The STAS domain-containing protein from Sphingomonadales, the target here, presented its binder with a mixed chemical problem. The site joined a greasy strand, whose backbone could still form hydrogen bonds, to a helix that offered small and apolar residues beside an acidic one. A binder therefore had to cover apolar surface without stranding charge on it, and to satisfy the polar groups around it. The binder was a nanobody, a single antibody domain that made contact mainly through its second and third loops, CDR2 and CDR3. All structures and all shifts in binding described below were computed, the latter from how a structure prediction model rated each variant's interface; nothing was measured.

The target sequence, which may be one domain of a longer protein, was: MVVVFGESANIRAIEGIRTTLLEAFQLHDDLELDVSQVAEADLSFLQLIEAARKFAATEGKRIRLTAPATASLAALLDRAGILAGDPAGIDDFWLKGDVQ

The starting nanobody, numbered sequentially along the chain, was: QVQLVESGGGLVQAGGSLRLACIASGRTSIIGAMAWFRQAPGKEREFVAAIDLELGIMYYGESVKGRFTISRDNAKNTVYLQMNRLKPEDTAVYFCAARLKGGGLPEPPENYAFWGQGTQVTVSS

Co-folded model of the target and the binder:
């Protein structure tokens, strides 16, 4: 299953996005997320994707990006302190599109 | 209620492209998502792609990722399926479907309340 997010992935949309990801994981062991069109994201979106990574790891499931985070999303990750060389492979997920 | 009319089907050579359209009419304000399904002879109906009209989220099945693009024109209550790099395996009747707001996952056909009559797509080798 490939899930492509629209331009706005912020707190207004986050409840819908959370439900989407949880339901998709009920039916799929592998999710691929496309964030290349996201222009308006905030910390709530980043935290939701991080929570999805933790959930997938706990359930023995896989999640990845179709492409590395865009420059704007990478800047938000950096300002939020998420890209601090995490041993759990968080930089590989966001910046290289690696499976987690 | 809601009526869905598909168009754009036809015969195309492998490697070619087609663009399907699905026009919704009637009580379109109750539609939460629109999707494309396909059915080849002797096979079960397969999910192709969907667009959540509330969130702007698009969904693609594995067999079509990177080749098919779903999009919408809100002014015309129309959803499109751009099909590129077509293969003989894409030969099927393509159905447009619409789901009520708050209707769950995009893949199960039972989540869709309204269906078009289908358009034939045939890809020759």
């Amino acid at each position: 299953m490939v899930v492509v997010f629209g331009e706005s992935a912020n707190i207004r949309a986050i409840e819908g996005i959370r439900t989407t990801l949880l339901e998709a994981f009920q039916l799929h062991d592998d999710l691929e997320l496309d964030v290349s069109q996201v222009a308006e994201a905030d910390l709530s979106f980043l935290q939701l994707i991080e929570a999805a990574r933790k959930f997938a790891a706990t359930e023995g499931k896989r999640i990845r990006l179709t492409a590395p985070a865009t420059a704007s999303l990478a800047a938000l990750l950096d300002r939020a302190g998420i890209l601090a060389g995490d041993p759990a492979g968080i930089d590989d997920f966001w910046l290289k599109g690696d499976v987690q | 209620q809601v009526q869905l009319v598909e168009s754009g089907g036809g015969l195309v050579q492998a490697g070619g492209s087609l663009r399907l359209a699905c026009i919704a009419s009637g009580r379109t304000s109750i539609i939460g998502a629109m999707a494309w399904f396909r059915q080849a002879p002797g096979k079960e109906r397969e999910f192709v792609a969907a667009i959540d009209l509330e969130l702007g989220i698009m969904y693609y099945g594995e067999s079509v990722k990177g080749r098919f693009t779903i999009s919408r024109d809100n002014a015309k209550n129309t959803v499109y399926l751009q099909m590129n790099r077509l293969k003989p395996e894409d030969t099927a009747v393509y159905f447009c479907a619409a789901r009520l707001k708050g209707g769950g996952l995009p893949e199960p056909p039972e989540n869709y309340a309204f269906w078009g009559q289908g358009t034939q797509v045939t890809v020759s080798s």

In the starting model, CDR2 of the binder lay along the target's first strand. The backbones of binder M58 and Y60 formed hydrogen bonds with those of the target's V4 and V2, while binder L55, I57 and Y59 covered G16, F5 and a patch of M1, V3 and T20. In CDR3, binder L105 rested on the target's E23 and L27, and binder E107 met M1 and H28. At the rim, binder K65 formed a salt bridge with the target's E32. This design was the first baseline.

The first round made the change E to Y at position 107, in CDR3. The variant was expected to be a weaker binder, so the baseline stayed. E107 had touched the target's M1 and H28 and hydrogen-bonded to H28, whereas Y107 had no reliably modelled position. The loss probably reflected the missing acidic group, which suited a histidine partner.

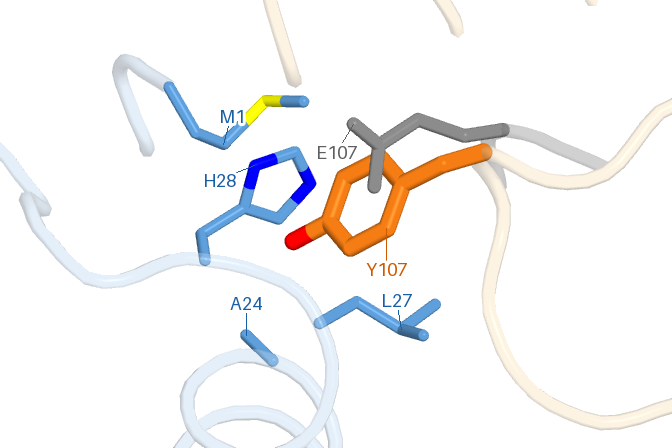
The change E to Y at position 107 is shown near target residues M1, A24, L27 and H28, with the old side chain gray, the new one orange and the target blue. Here and below, any dashes link polar atoms that lie close in one sampled model; the text follows the consensus of the predictions, so the two can differ.

The next round changed L to R at position 105, also in CDR3. This variant was expected to be a much weaker binder, and the baseline was kept. L105 had covered the target's E23 and L27; the model could not place R105 with confidence. Although E23 is acidic, a positive charge was probably a poor match for the apolar surface beside it.

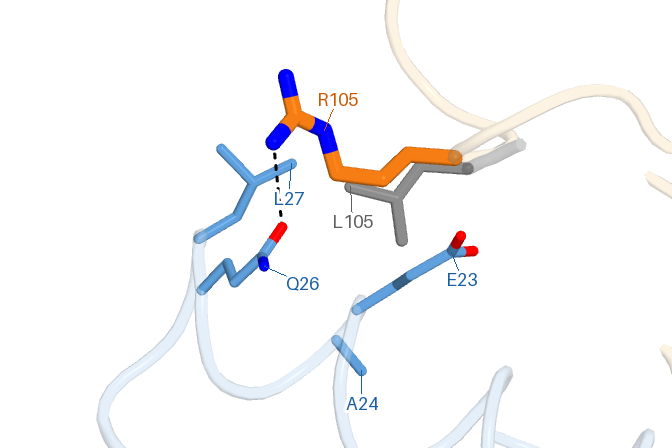
The change L to R at position 105 is shown with target residues E23, A24, Q26 and L27.

One position earlier in CDR3, G was changed to L at position 104. The variant was expected to bind about as well as the baseline, which did not move. Both G104 and L104 made only marginal contact with the target's E23, so the larger side chain apparently found little to cover. A new backbone hydrogen bond between binder G56 and the target's G6 brought no clear predicted gain.

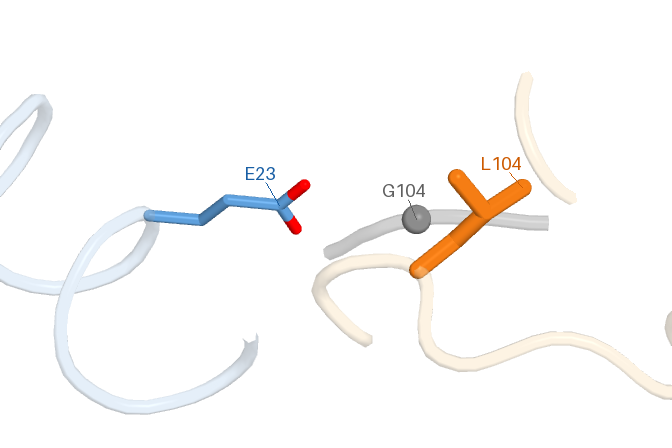
The change G to L at position 104 is shown beside target residue E23.

Position 105 was then changed from L to K, again on the starting design. The result was expected to be a much weaker binder, and the baseline stood. The contacts of L105 with the target's E23 and L27 gave way to a lysine without a dependable position. As with arginine, the likely cost was placing a charge where an apolar side chain had been.

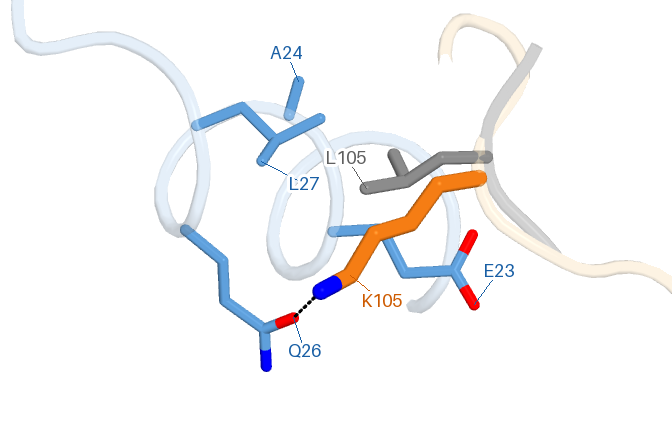
The change L to K at position 105 is shown with target residues E23, A24, Q26 and L27.

Two changes came together in the following round: L to F at position 55, in CDR2, and E to Y at position 107. The pair was expected to be a much weaker binder and was not carried forward. L55 had lain against the target's G16, and E107 had held M1 and H28; neither replacement was placed confidently. E107Y alone had been modelled as weaker, but by less, which hints that the bulkier F55 added harm without proving it.

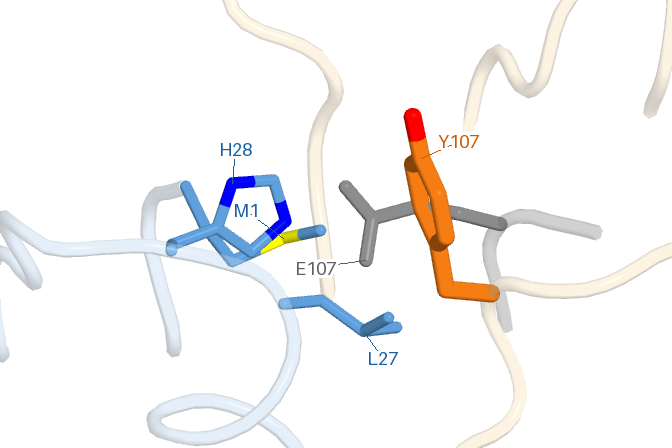
The change E to Y at position 107, from the paired variant, is shown with target residues M1, L27 and H28.

Another pair followed, M to V at position 58 in CDR2 and L to T at position 105. It was expected to be neither a stronger nor a weaker binder, and the baseline remained. V58 kept the backbone hydrogen bond with the target's V4 but lost the side-chain contact there. T105 kept its contact with E23, gained a hydrogen bond to it from the binder's backbone, and gave up L27. The retained contacts may have been enough to offset the losses.

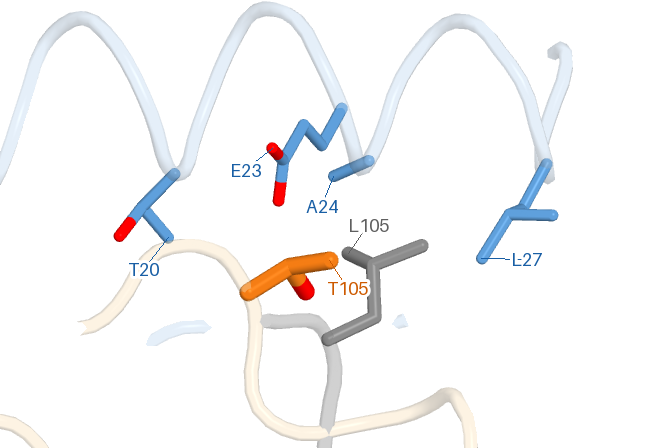
The change L to T at position 105, from the paired variant, is shown with target residues T20, E23, A24 and L27.

Next came Y to D at position 59, in CDR2. The variant was expected to be a far weaker binder, leaving the baseline in place. Y59 had covered the target's M1, V3 and T20 and hydrogen-bonded to T20, while D59 had no settled position. A small, charged side chain was probably unable to replace an aromatic ring on this largely apolar patch.

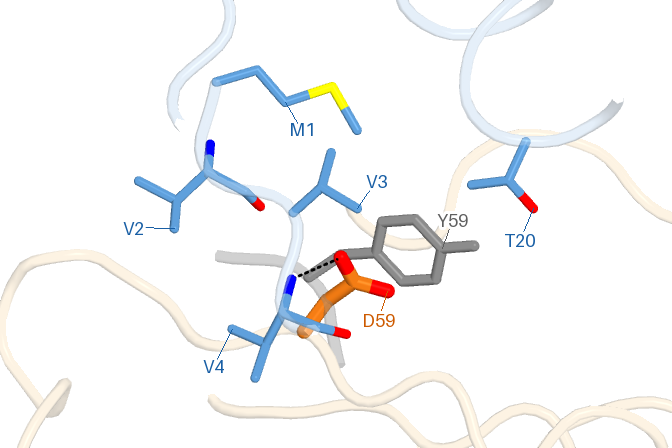
The change Y to D at position 59 is shown with target residues M1, V2, V3, V4 and T20.

Position 105 was revisited with L to Q. The variant was expected to be about as strong a binder as the baseline, which was retained. Q105 still covered the target's E23 and L27, and its side chain added a hydrogen bond to the backbone of E23. Being polar but uncharged, glutamine could plausibly trade some greasy contact for that bond.

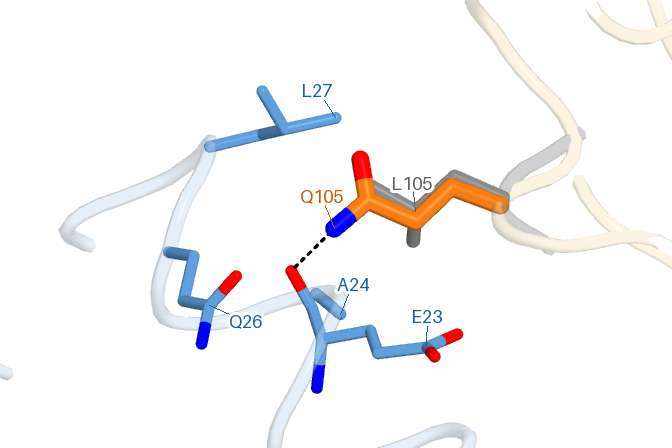
The change L to Q at position 105 is shown with target residues E23, A24, Q26 and L27.

The round after that combined L to V at position 55 with Y to W at position 59. Together they were expected to make a weaker binder, and neither was kept. Before the changes, L55 had touched the target's G16 and Y59 had covered M1, V3 and T20; afterwards neither residue was confidently placed. The shorter valine and the larger tryptophan could each have disturbed the fit, and this round could not separate them.

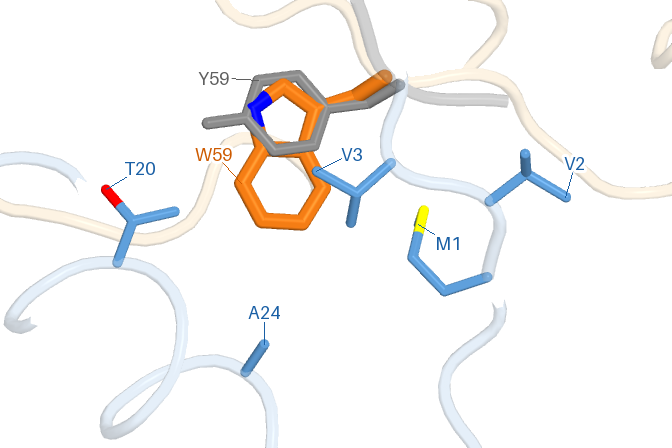
The change Y to W at position 59, from the paired variant, is shown with target residues M1, V2, V3, T20 and A24.

Position 55 was then changed alone, from L to K. This was expected to be a much weaker binder, so the baseline was unchanged. The contact of L55 with the target's G16 was replaced by a lysine the model could not position. A charged side chain was probably unwelcome against the glycine and its apolar neighbours.

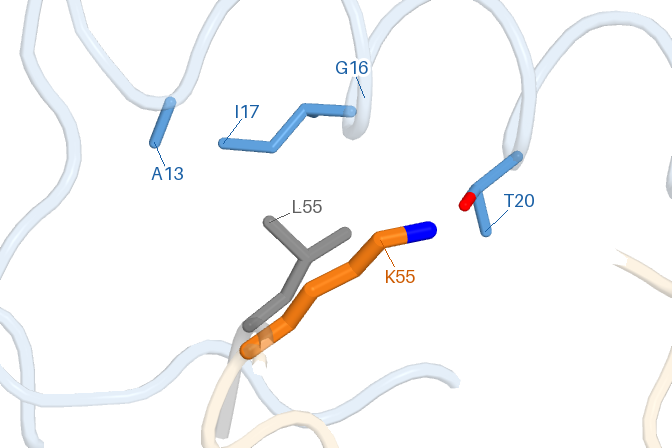
The change L to K at position 55 is shown with target residues A13, G16, I17 and T20.

Two adjacent CDR2 changes were made next, I to L at position 57 and M to K at position 58. The pair was expected to be a stronger binder, and both changes entered the new baseline. L57 covered the target's V3, F5 and I17, where I57 had reached only F5. K58 kept the backbone hydrogen bond with V4 but not the side-chain contact, and binder L105 now also touched A24. The wider apolar contact of L57 offered a plausible reason, though the pair was never split.

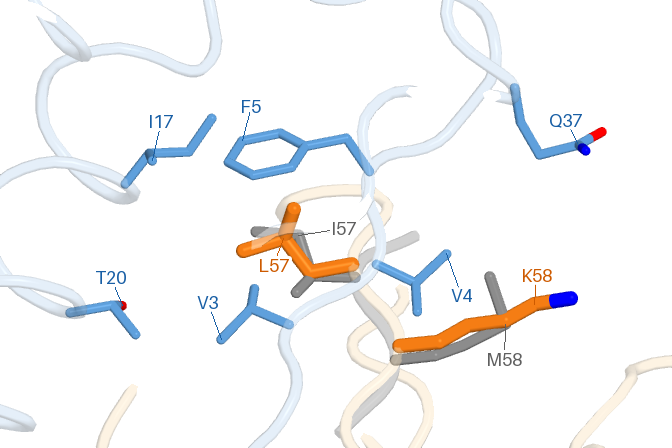
The changes I to L at position 57 and M to K at position 58 are shown with target residues V3, V4, F5, I17, T20 and Q37.

On that baseline, Y was changed to F at position 59. The variant was expected to be a stronger binder, and F59 was carried forward. Its contacts were those of Y59: the target's M1, V3 and T20. The hydrogen bond to T20 seen in the starting model was already absent from this baseline, so the hydroxyl group may have been a polar burden on a mostly greasy patch.

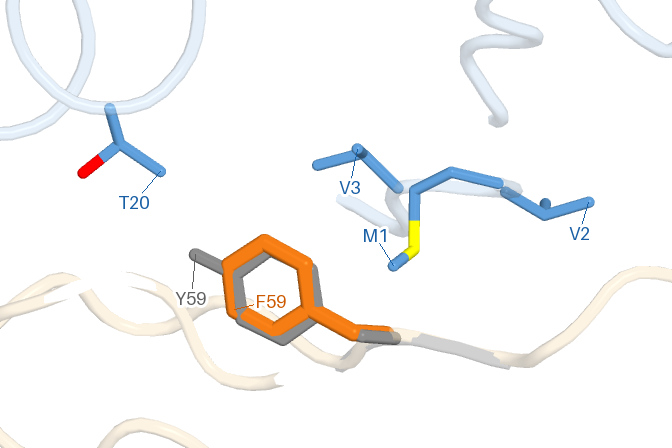
The change Y to F at position 59 is shown with target residues M1, V2, V3 and T20.

The next round paired E to Q at position 54, in CDR2, with F to W at position 59. Predicted binding was essentially level with the baseline, which stayed. Neither E54 nor Q54 had a lasting contact with the target. W59 kept M1, V3 and T20 and added A24, but the larger aromatic surface brought no evident advantage.

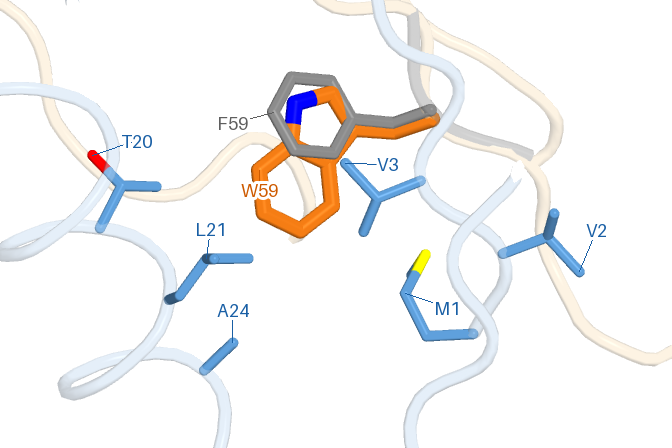
The change F to W at position 59, from the paired variant, is shown with target residues M1, V2, V3, T20, L21 and A24.

A change from K to R at position 58 followed. It was expected to make no real difference to binding, and K58 was kept. Both residues formed the backbone hydrogen bond with the target's V4, and R58 also laid its side chain against V4. The shared backbone bond may have mattered more here than the choice between two positively charged side chains.

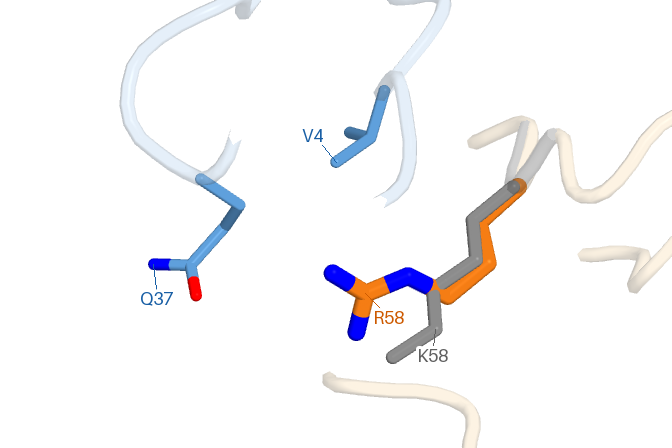
The change K to R at position 58 is shown with target residues V4 and Q37.

Attention returned to CDR3 with L to Y at position 105. The variant was expected to be a stronger binder, and Y105 joined the baseline. L105 had covered the target's E23, A24 and L27; Y105 kept all three, reached T20, and gained a hydrogen bond to E23 from the binder's backbone. A large, uncharged aromatic side chain probably suited this mixed surface.

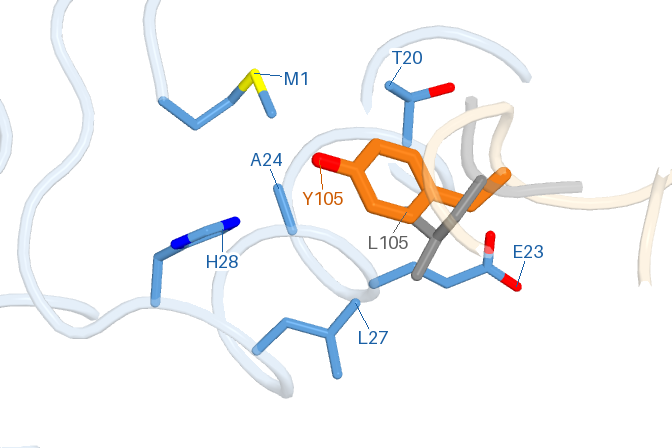
The change L to Y at position 105 is shown with target residues M1, T20, E23, A24, L27 and H28.

The same position was then changed from Y to E. This variant was expected to be a far weaker binder, and Y105 was retained. Of the target residues Y105 had touched, E105 kept only E23, and the hydrogen bond was gone. Two acidic side chains now lay close together, so repulsion was a likely part of the loss.

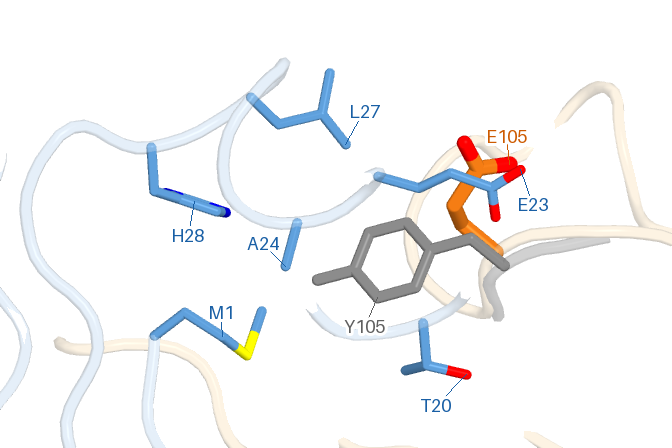
The change Y to E at position 105 is shown with target residues M1, T20, E23, A24, L27 and H28.

In CDR2, K was changed to V at position 58. The result was expected to bind about equally well, so the baseline kept its lysine. V58 preserved the backbone hydrogen bond with the target's V4, and neighbouring binder L57 gained contact with V3. Losing the positive charge had no visible cost, perhaps because the backbone supplied the main contact at this position.

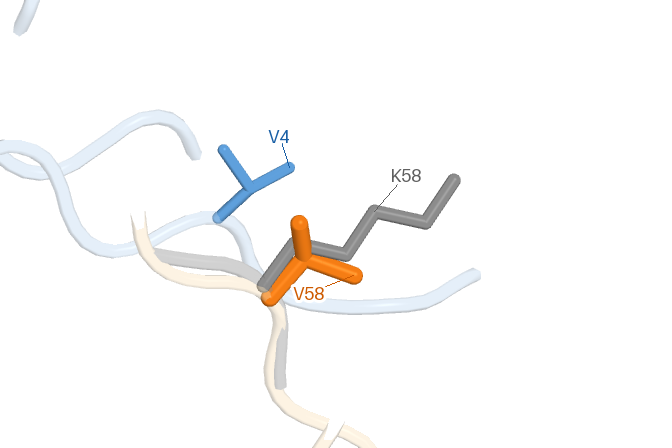
The change K to V at position 58 is shown with target residue V4.

A further pair joined F to G at position 59 with Y to D at position 105. It was expected to be a much weaker binder, and neither change was kept. F59 had covered the target's M1, V3 and T20, and Y105 had covered T20, E23, A24 and L27; neither replacement had a trustworthy position. Losing two aromatic side chains at once probably removed much of the apolar contact, but the share of each was unresolved.

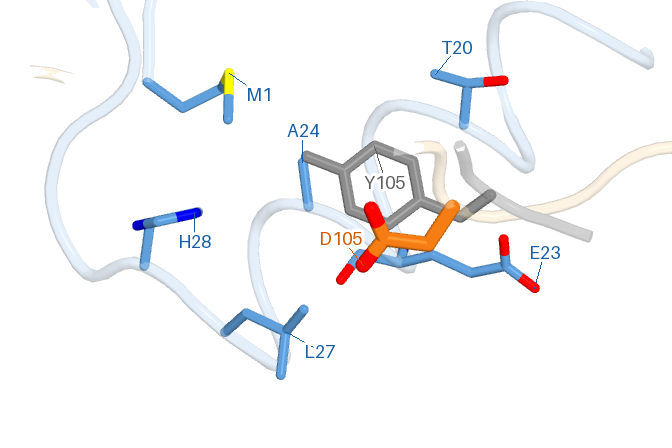
The change Y to D at position 105, from the paired variant, is shown laid onto the earlier design's pose with target residues M1, T20, E23, A24, L27 and H28.

Position 57 was changed from L to F. The variant was expected to be a weaker binder, and L57 stayed. F57 touched the target's F5, G6 and I17, more than the F5 contact of L57, yet the backbone hydrogen bond between binder G56 and the target's G6 disappeared. The bulkier ring may have disturbed that neighbouring bond, a cost its extra contacts did not cover.

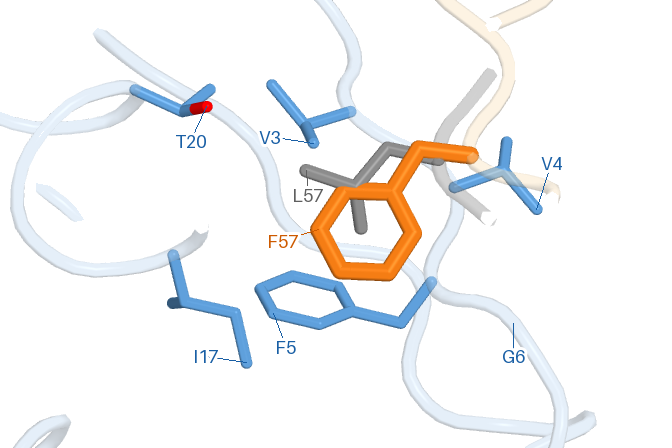
The change L to F at position 57 is shown with target residues V3, V4, F5, G6, I17 and T20.

The best design overall was therefore the baseline set by L to Y at position 105, which also carried L57, K58 and F59. It was expected to be a much stronger binder than the starting nanobody, although whether it binds at all remained untested.

The best design's sequence was: QVQLVESGGGLVQAGGSLRLACIASGRTSIIGAMAWFRQAPGKEREFVAAIDLELGLKFYGESVKGRFTISRDNAKNTVYLQMNRLKPEDTAVYFCAARLKGGGYPEPPENYAFWGQGTQVTVSS

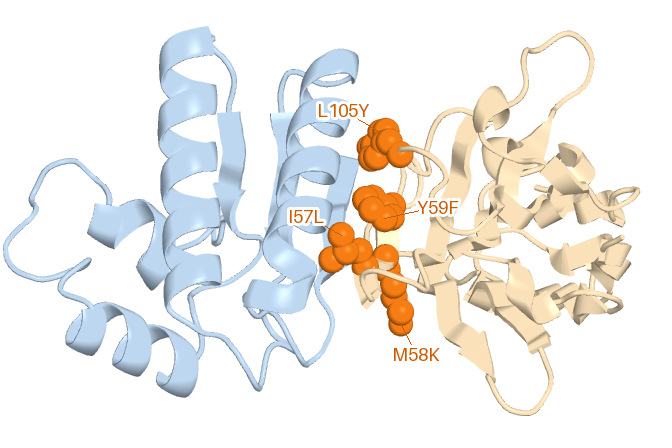
The whole final complex is shown with the target pale blue, the binder pale orange and the side chains that differ from the start as orange spheres.

Taken together, the predictions favored a binder that covered the target's greasy strand and helix with well-fitted, uncharged side chains and left charge to the rim. At position 59 they favored an aromatic residue over M1, V3 and T20: phenylalanine was preferred to tyrosine, and tryptophan brought no further gain. At position 105 they favored tyrosine over T20, E23, A24 and L27. Leucine and glutamine were modelled as roughly equal there, and threonine was tolerated alongside a second change. Lysine, arginine and glutamate all did badly, as did aspartate in a pair, so charge of either sign was best avoided.

Leucine was the favored residue at position 55, against G16. Lysine was clearly unfavorable there, while the cases against phenylalanine and valine rested on paired changes. Leucine also served well at position 57, near F5, though its advantage over isoleucine was seen only together with M58K; phenylalanine was less favorable. Position 58 mattered mainly for its backbone bond with V4 and accepted varied side chains. Glutamate was worth keeping at position 107 for H28, and K65 for its modelled salt bridge with E32, although K65 was never varied. For this target, the predictions rewarded apolar fit and intact backbone bonds, not size or charge for their own sake.